# Side-chain substitutions in a minibinder for an aminoglycoside phosphotransferase domain-containing protein

The target is an aminoglycoside phosphotransferase domain-containing protein from sordariomyceta.

Target sequence: MEFVEGVTMDELELEERQIVEKELEGHLATMRNLKSRHWGGPSGIVVPPYRVLNNSARPLWSMKIRDSEDLVFCHNDFSTHNVLVDPKTLKVNAILDWEYAGFFPQEFEGMYFRRPGPSVALGDEAHDEDELLSIMNANCLPL

Starting minibinder sequence: GLVVELKIKRFSPEDPDLFDVYFYDEDGDEIGRFVVTDDQLENVIEVLKKLMNIKFIKFEPLN

Every structure and binding effect described here is a computational prediction, not a measurement.

## Round 1

Substituting Val3 to Thr, Glu26 to Met, Val35 to Leu and Val47 to Ala in the binder is expected to lower affinity. In the starting design, Val47 rests on target Leu34 and Glu26 on target Met1, while the other two valines only graze the surface. The variant has no reliable pose, so contacts cannot assign the blame. The starting sequence remains the working design.

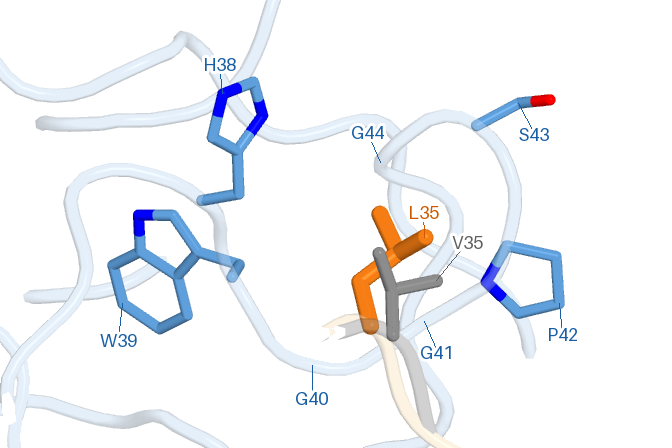
Binder Val35 to Leu beside target His38 through Gly44, with the old side chain gray, the new one orange and target residues blue. In every panel, a dashed line is a polar contact in that particular model; the text follows the consensus of the predictions, so the two can differ.

## Round 2

For the variant combining Phe23 to Thr, Phe34 to Met, Asp39 to Ser and Gln40 to His, the computed verdict is detrimental. Binder position 23 lets go of target Trp98. Met34 keeps target Phe73 and adds Phe103, but gives up Gly40, Ala101 and Gly102. Ser39 removes a negative charge near target Glu69, and His40 leans on target Lys35. Losing two aromatic rings plausibly outweighs these gains, and the set is dropped.

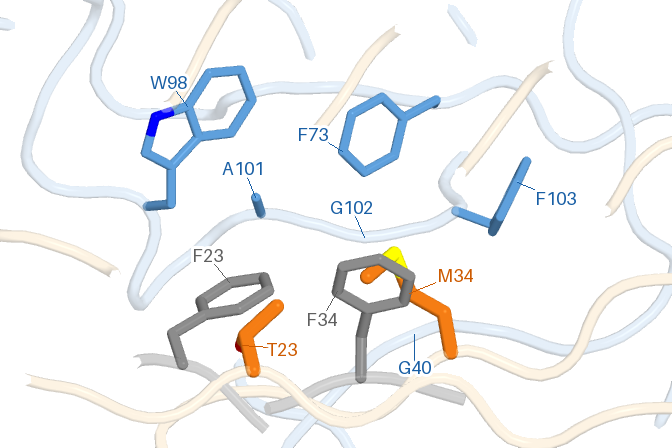
Binder Phe34 to Met and Phe23 to Thr, with target Phe73, Trp98 and Phe103.

## Round 3

Leu2 to Ala, Phe23 to Leu, Glu26 to Leu and Leu48 to Phe in the binder together greatly weaken predicted binding. Originally, Leu2 touches target Val4 and Leu96, Phe23 meets target Trp98, and Leu48 lies against target Phe73 and Trp98. Resizing these hydrophobic side chains may spoil their fit, but no dependable complex is available to check. None is kept.

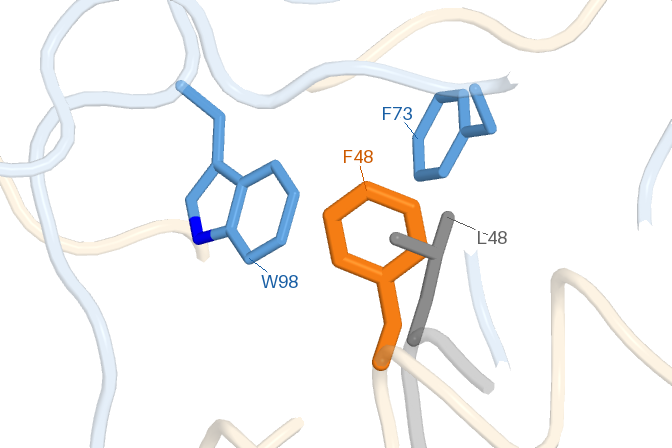
Binder Leu48 to Phe, with target Phe73 and Trp98.

## Round 4

The Leu51 to Phe variant is predicted to bind far less tightly than the working design. From the binder's helix, Leu51 nestles among target His27, Met31, Ile95 and Trp98, and its backbone hydrogen-bonds to that of Ile95. With phenylalanine, the binder cannot be placed with confidence. The site probably suits a branched aliphatic group better than a broad, rigid ring, and leucine stays.

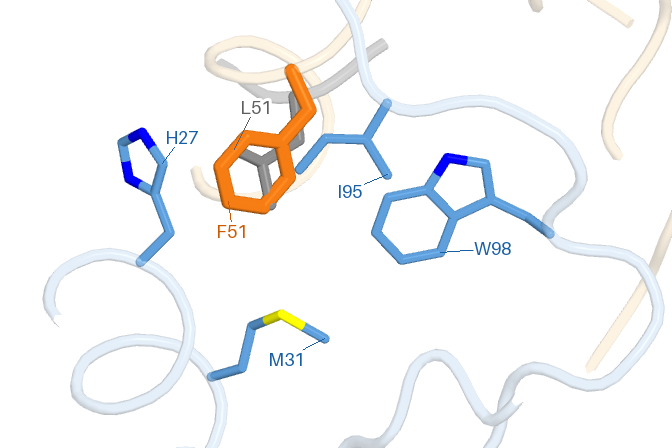
Binder Leu51 to Phe among target His27, Met31, Ile95 and Trp98.

## Round 5

Thr37 to Glu in the binder is expected to raise affinity. On the third strand, threonine scarcely reaches target Ser36 and His38. The longer glutamate lies against both, hydrogen-bonds to them, and also bonds to the backbone of target Arg37 and His38. A carboxylate is a good hydrogen-bond acceptor, which apparently outweighs the nearby negative charge of target Glu69. Glu37 enters the working design.

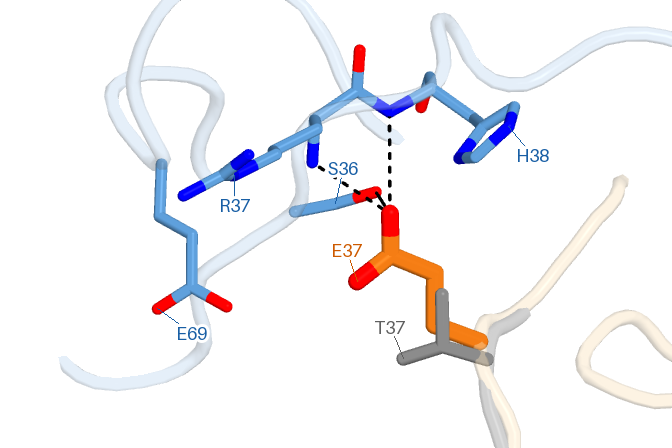
Binder Thr37 to Glu, with target Ser36, Arg37, His38 and Glu69.

## Round 6

The computed verdict on Leu51 to Tyr is detrimental. Tyrosine retains leucine's contacts with target His27, Ile95 and Trp98, touches Met31 and adds a hydrogen bond to His27, so the contacts do not explain the loss. Read alongside round 4, the result suggests that aromatic rings fit poorly here, with the hydroxyl perhaps softening the penalty. Leucine is retained.

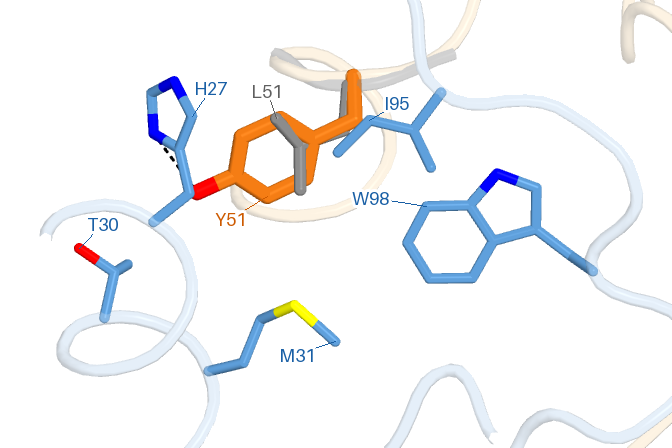
Binder Leu51 to Tyr, with target His27, Thr30, Met31, Ile95 and Trp98.

## Round 7

Val36 to Phe in the binder sharply weakens modelled binding. Either side chain at this third-strand position touches target Phe103. However, neighbouring binder Glu37 loses its hold on target Ser36 and the Arg37 backbone. The larger ring may displace that polar network, and new packing elsewhere does not compensate. Valine stays.

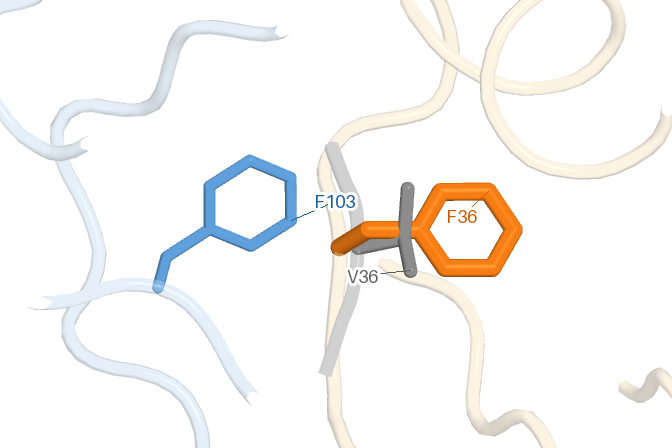
Binder Val36 to Phe beside target Phe103.

## Round 8

With Gly1 to Asp and Glu37 to Pro, the complex is predicted to be less tight than that of the working design. Asp1 preserves the backbone hydrogen bonds to target Asp97 but brings a like charge close to it. Pro37 touches target Ser36 and Phe103, yet cannot supply glutamate's hydrogen bonds. Either substitution could account for the decline, and both are dropped.

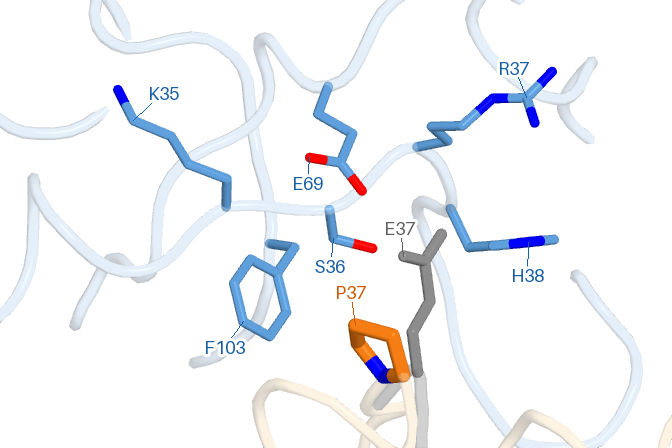
Binder Glu37 to Pro, with target Lys35 through His38, Glu69 and Phe103.

## Round 9

Met52 to Val in the binder is expected to leave affinity about the same. Both residues, in the loop after the helix, rest on target Trp98, so a shorter hydrophobic group seems sufficient. Elsewhere, binder Val44 gains contact with target Phe73, while binder Glu37 loses a bond to the target His38 backbone. The working design keeps methionine.

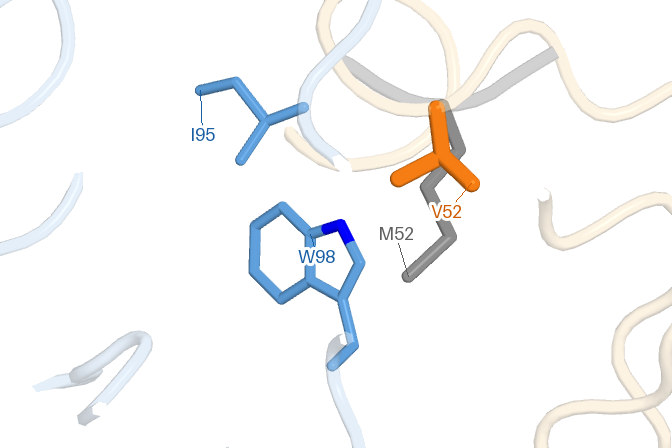
Binder Met52 to Val, with target Ile95 and Trp98.

## Round 10

For Val3 to Met, the predicted effect is detrimental. Valine in this binder loop only brushes target Trp98, and methionine finds no lasting partner. Binder Gly1 loses its hydrogen bonds to target Asp97, and binder Glu37 loses one to the target His38 backbone. A residue with little direct contact may thus help position the end of the chain. Valine is kept.

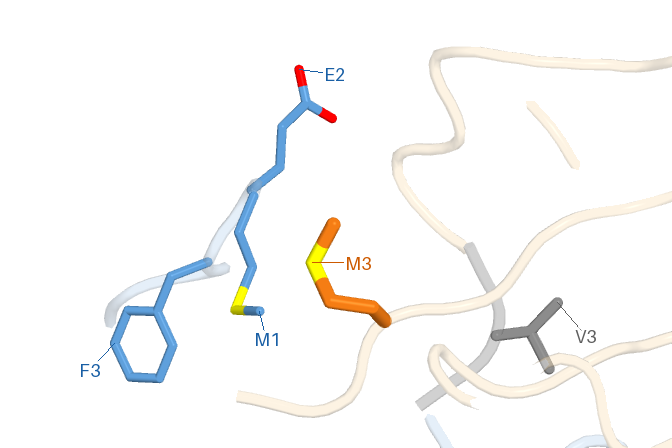
Binder Val3 to Met near target Met1, Glu2 and Phe3, with the old binder laid onto the new pose.

## Round 11

Phe11 to Lys in the binder leaves predicted binding essentially as it is. The loop phenylalanine lies against target Ser43 and Gly44, whereas lysine touches Ser43 and hydrogen-bonds to it. Some packing also shifts along the binder's third strand. This polar edge of the site appears not to need a ring, but with no clear gain Phe11 remains.

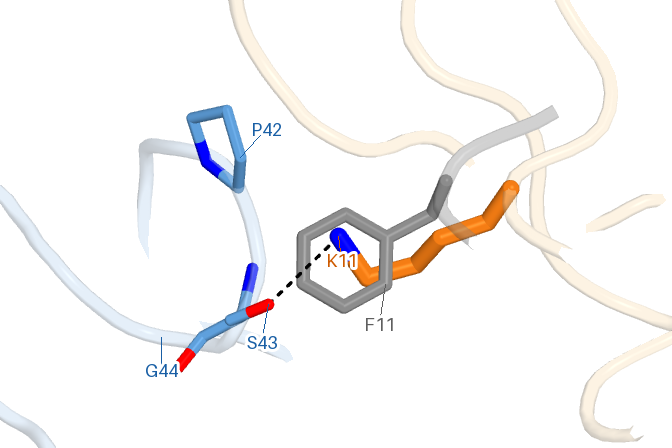
Binder Phe11 to Lys, with target Pro42, Ser43 and Gly44.

## Round 12

The variant carrying Leu2 to Met, Val35 to Asn, Asn43 to Lys and Val44 to Leu is predicted to bind more tightly than the working design. Where Val35 only skims the target, Asn35 hydrogen-bonds to the backbone of target Trp39, Gly40 and Gly41, and pairs its own backbone with Gly40. An amide suits such a glycine-rich loop, whose main chain is easy to reach.

On the helix, Leu44 trades valine's contact with target Phe103 for Leu34 and Phe73, while Met2 and Lys43 keep their predecessors' partners. Asn35 and Leu44 are the likeliest contributors, though neither is tested alone. All four substitutions are carried forward.

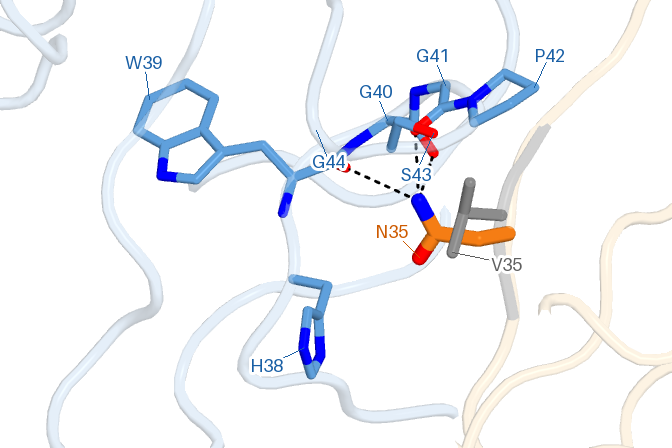
Binder Val35 to Asn beside target His38 through Gly44.

## Round 13

Gly1 to Ser, Arg33 to Asp, Asn53 to Gly and Lys55 to Tyr in the binder are expected to lower affinity. Ser1 keeps the backbone bonds to target Asp97, and Asp33 still meets target Pro42. Gly53 largely withdraws from target Val4, while Tyr55 touches that valine in place of lysine's hydrogen bond to the target Glu2 backbone. These loop changes may be responsible, but the effects cannot be separated. The set is dropped.

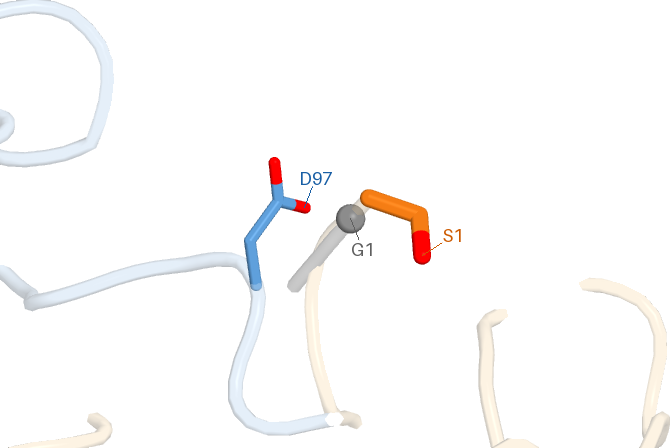
Binder Gly1 to Ser beside target Asp97.

## Round 14

On Leu18 to Phe, Ile31 to Val, Gln40 to Glu and Lys43 to Pro together, the computed verdict is strongly detrimental. Binder positions 18 and 31 keep their partners. Glu40 forfeits glutamine's hydrogen bond to the target Lys35 backbone and sets a negative charge near target Glu69. Pro43 hardly reaches target Leu34 and, lacking a backbone NH, may distort the helix. These two are the natural suspects, and nothing is kept.

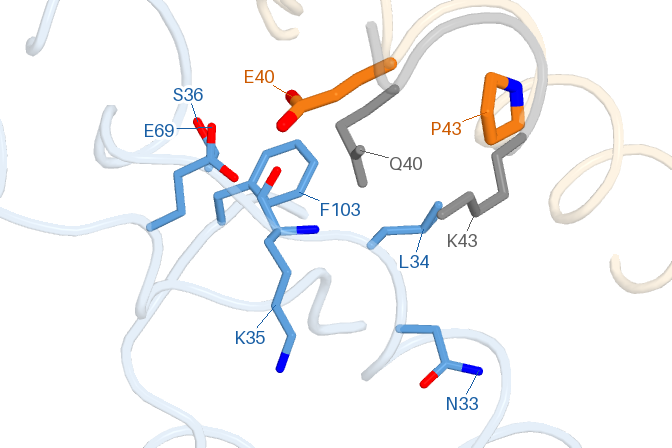
Binder Gln40 to Glu and Lys43 to Pro, with target Leu34, Lys35 and Glu69.

## Round 15

Met52 to Val, now made in the updated binder, leaves modelled binding much as it is. Valine again takes over the contact with target Trp98, although binder Phe34 slips off target Phe103. The agreement with round 9 suggests that either hydrophobic side chain serves. Methionine stays.

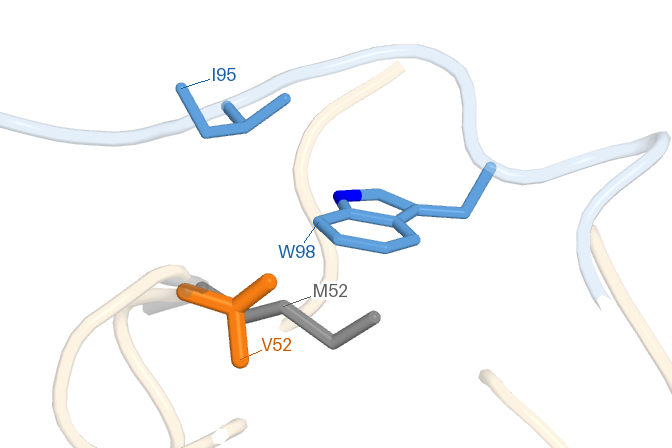
Binder Met52 to Val next to target Ile95 and Trp98.

## Round 16

With Phe11 to Ser and Phe34 to Tyr, the complex is predicted to be much weaker than that of the working design. Ser11 loses contact with target Ser43. Tyr34 keeps target Phe73 and Gly102 but exchanges Gly40 and Phe103 for Ala101, and binder Asn35 and Glu37 both lose hydrogen bonds. Since position 11 tolerates lysine in round 11, suspicion falls on the added hydroxyl at 34, although serine may contribute. Both phenylalanines remain.

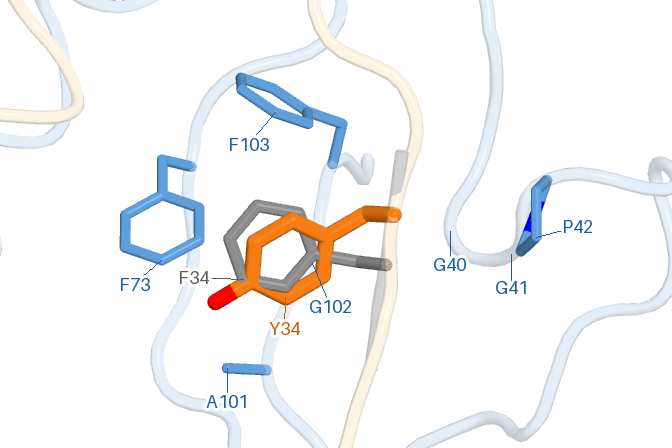
Binder Phe34 to Tyr, with target Gly40, Phe73, Ala101, Gly102 and Phe103.

## Round 17

Gly32 to Tyr and Leu44 to Thr in the binder are expected to reduce affinity. Unlike glycine, Tyr32 lies against target Glu99 and Ala101 and hydrogen-bonds to the latter's backbone. The smaller, more polar Thr44 keeps target Leu34 but loses Phe73, and binder Asn35 swaps a backbone partner from target Gly41 to Ser43. Lost hydrophobic packing may outweigh the new contacts, or the strand may need its glycine. Neither substitution is adopted.

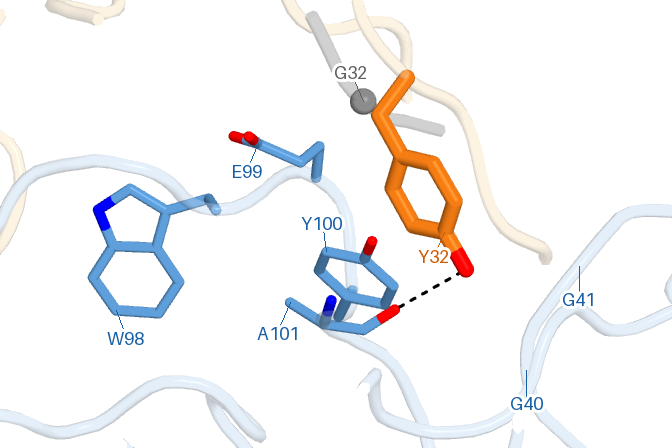
Binder Gly32 to Tyr, with target Gly40, Gly41 and Trp98 through Ala101.

## Round 18

For Asp20 to Ser with Arg33 to Asp, the computed verdict is strongly beneficial. Both strand positions touch target Pro42 before and after. Binder Phe11 and Tyr22 now join them around the proline, and binder Ile31 meets target Glu99, while contacts with target Val4 and Ser43 lapse.

Shorter side chains may let the sheet settle closer to the proline. Asp33 also appears in the unfavourable set of round 13, where Asp20 is still present, so its value may depend on removing that acid. No variant isolates either substitution, and both enter the working design.

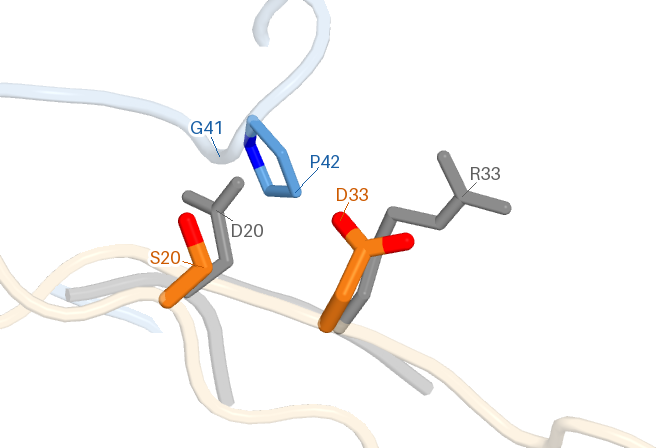
Binder Arg33 to Asp and Asp20 to Ser, with target Gly41 and Pro42.

## Round 19

Lys50 to Tyr in the binder greatly weakens predicted binding. The helix lysine has no persistent partner on the target, whereas tyrosine rests on target His27, and binder Asn53 gains a bond to the target Asn93 backbone. These added contacts do not explain the loss. Lysine stays.

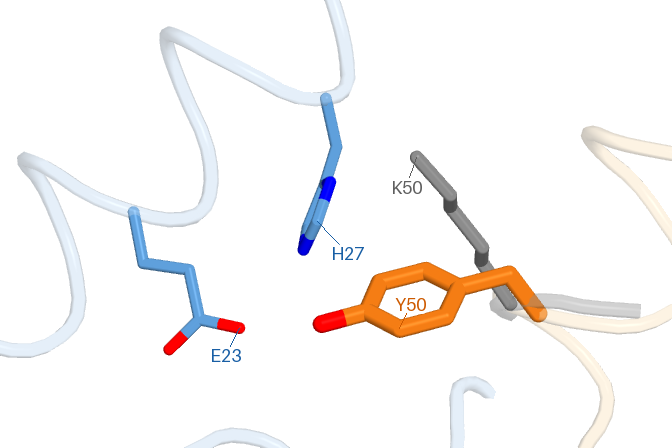
Binder Lys50 to Tyr, with target Glu23 and His27.

## The resulting design

The best design overall comes from round 18 and is predicted to bind far better than the start, with a confidently modelled interface. It carries Leu2 to Met, Asp20 to Ser, Arg33 to Asp, Val35 to Asn, Thr37 to Glu, Asn43 to Lys and Val44 to Leu.

Final sequence: GMVVELKIKRFSPEDPDLFSVYFYDEDGDEIGDFNVEDDQLEKLIEVLKKLMNIKFIKFEPLN

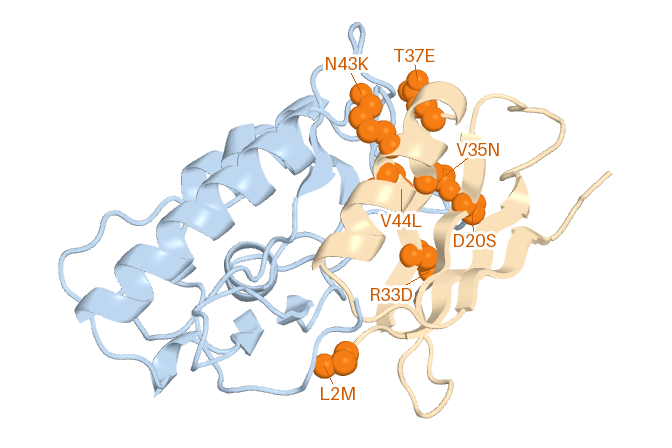
The whole final complex, with the target pale blue, the binder pale orange and side chains that differ from the start as orange spheres.

## What this target wants from a binder

The predictions favor a closely fitted hydrophobic face against target Leu34, Phe73, Ile95, Trp98 and Phe103. The clearest preferences in the binder are Leu51 and Val36 over aromatic replacements. Phe23, Phe34, Leu44, Val47 and Leu48 complete this face, though their support comes from combined substitutions. Position 52 accepts methionine or valine.

Along the target loop from Lys35 to Gly41, they favor hydrogen-bonding side chains: binder Glu37, supported by a single substitution, and probably Asn35 and Gln40. Around target Pro42, they favor the short binder residues Ser20 and Asp33 as a pair. Binder Val3 appears to help hold the chain's first residue against target Asp97.

They disfavor phenylalanine at binder positions 36 and 51, tyrosine at 50 and 51, and methionine at 3. Less certainly, they also warn against tyrosine at 34, proline at 37 or 43, and acids at 1 or 40. Extra contacts alone do not ensure better predicted binding, and added bulk is especially suspect when it costs hydrogen bonds to the target loop.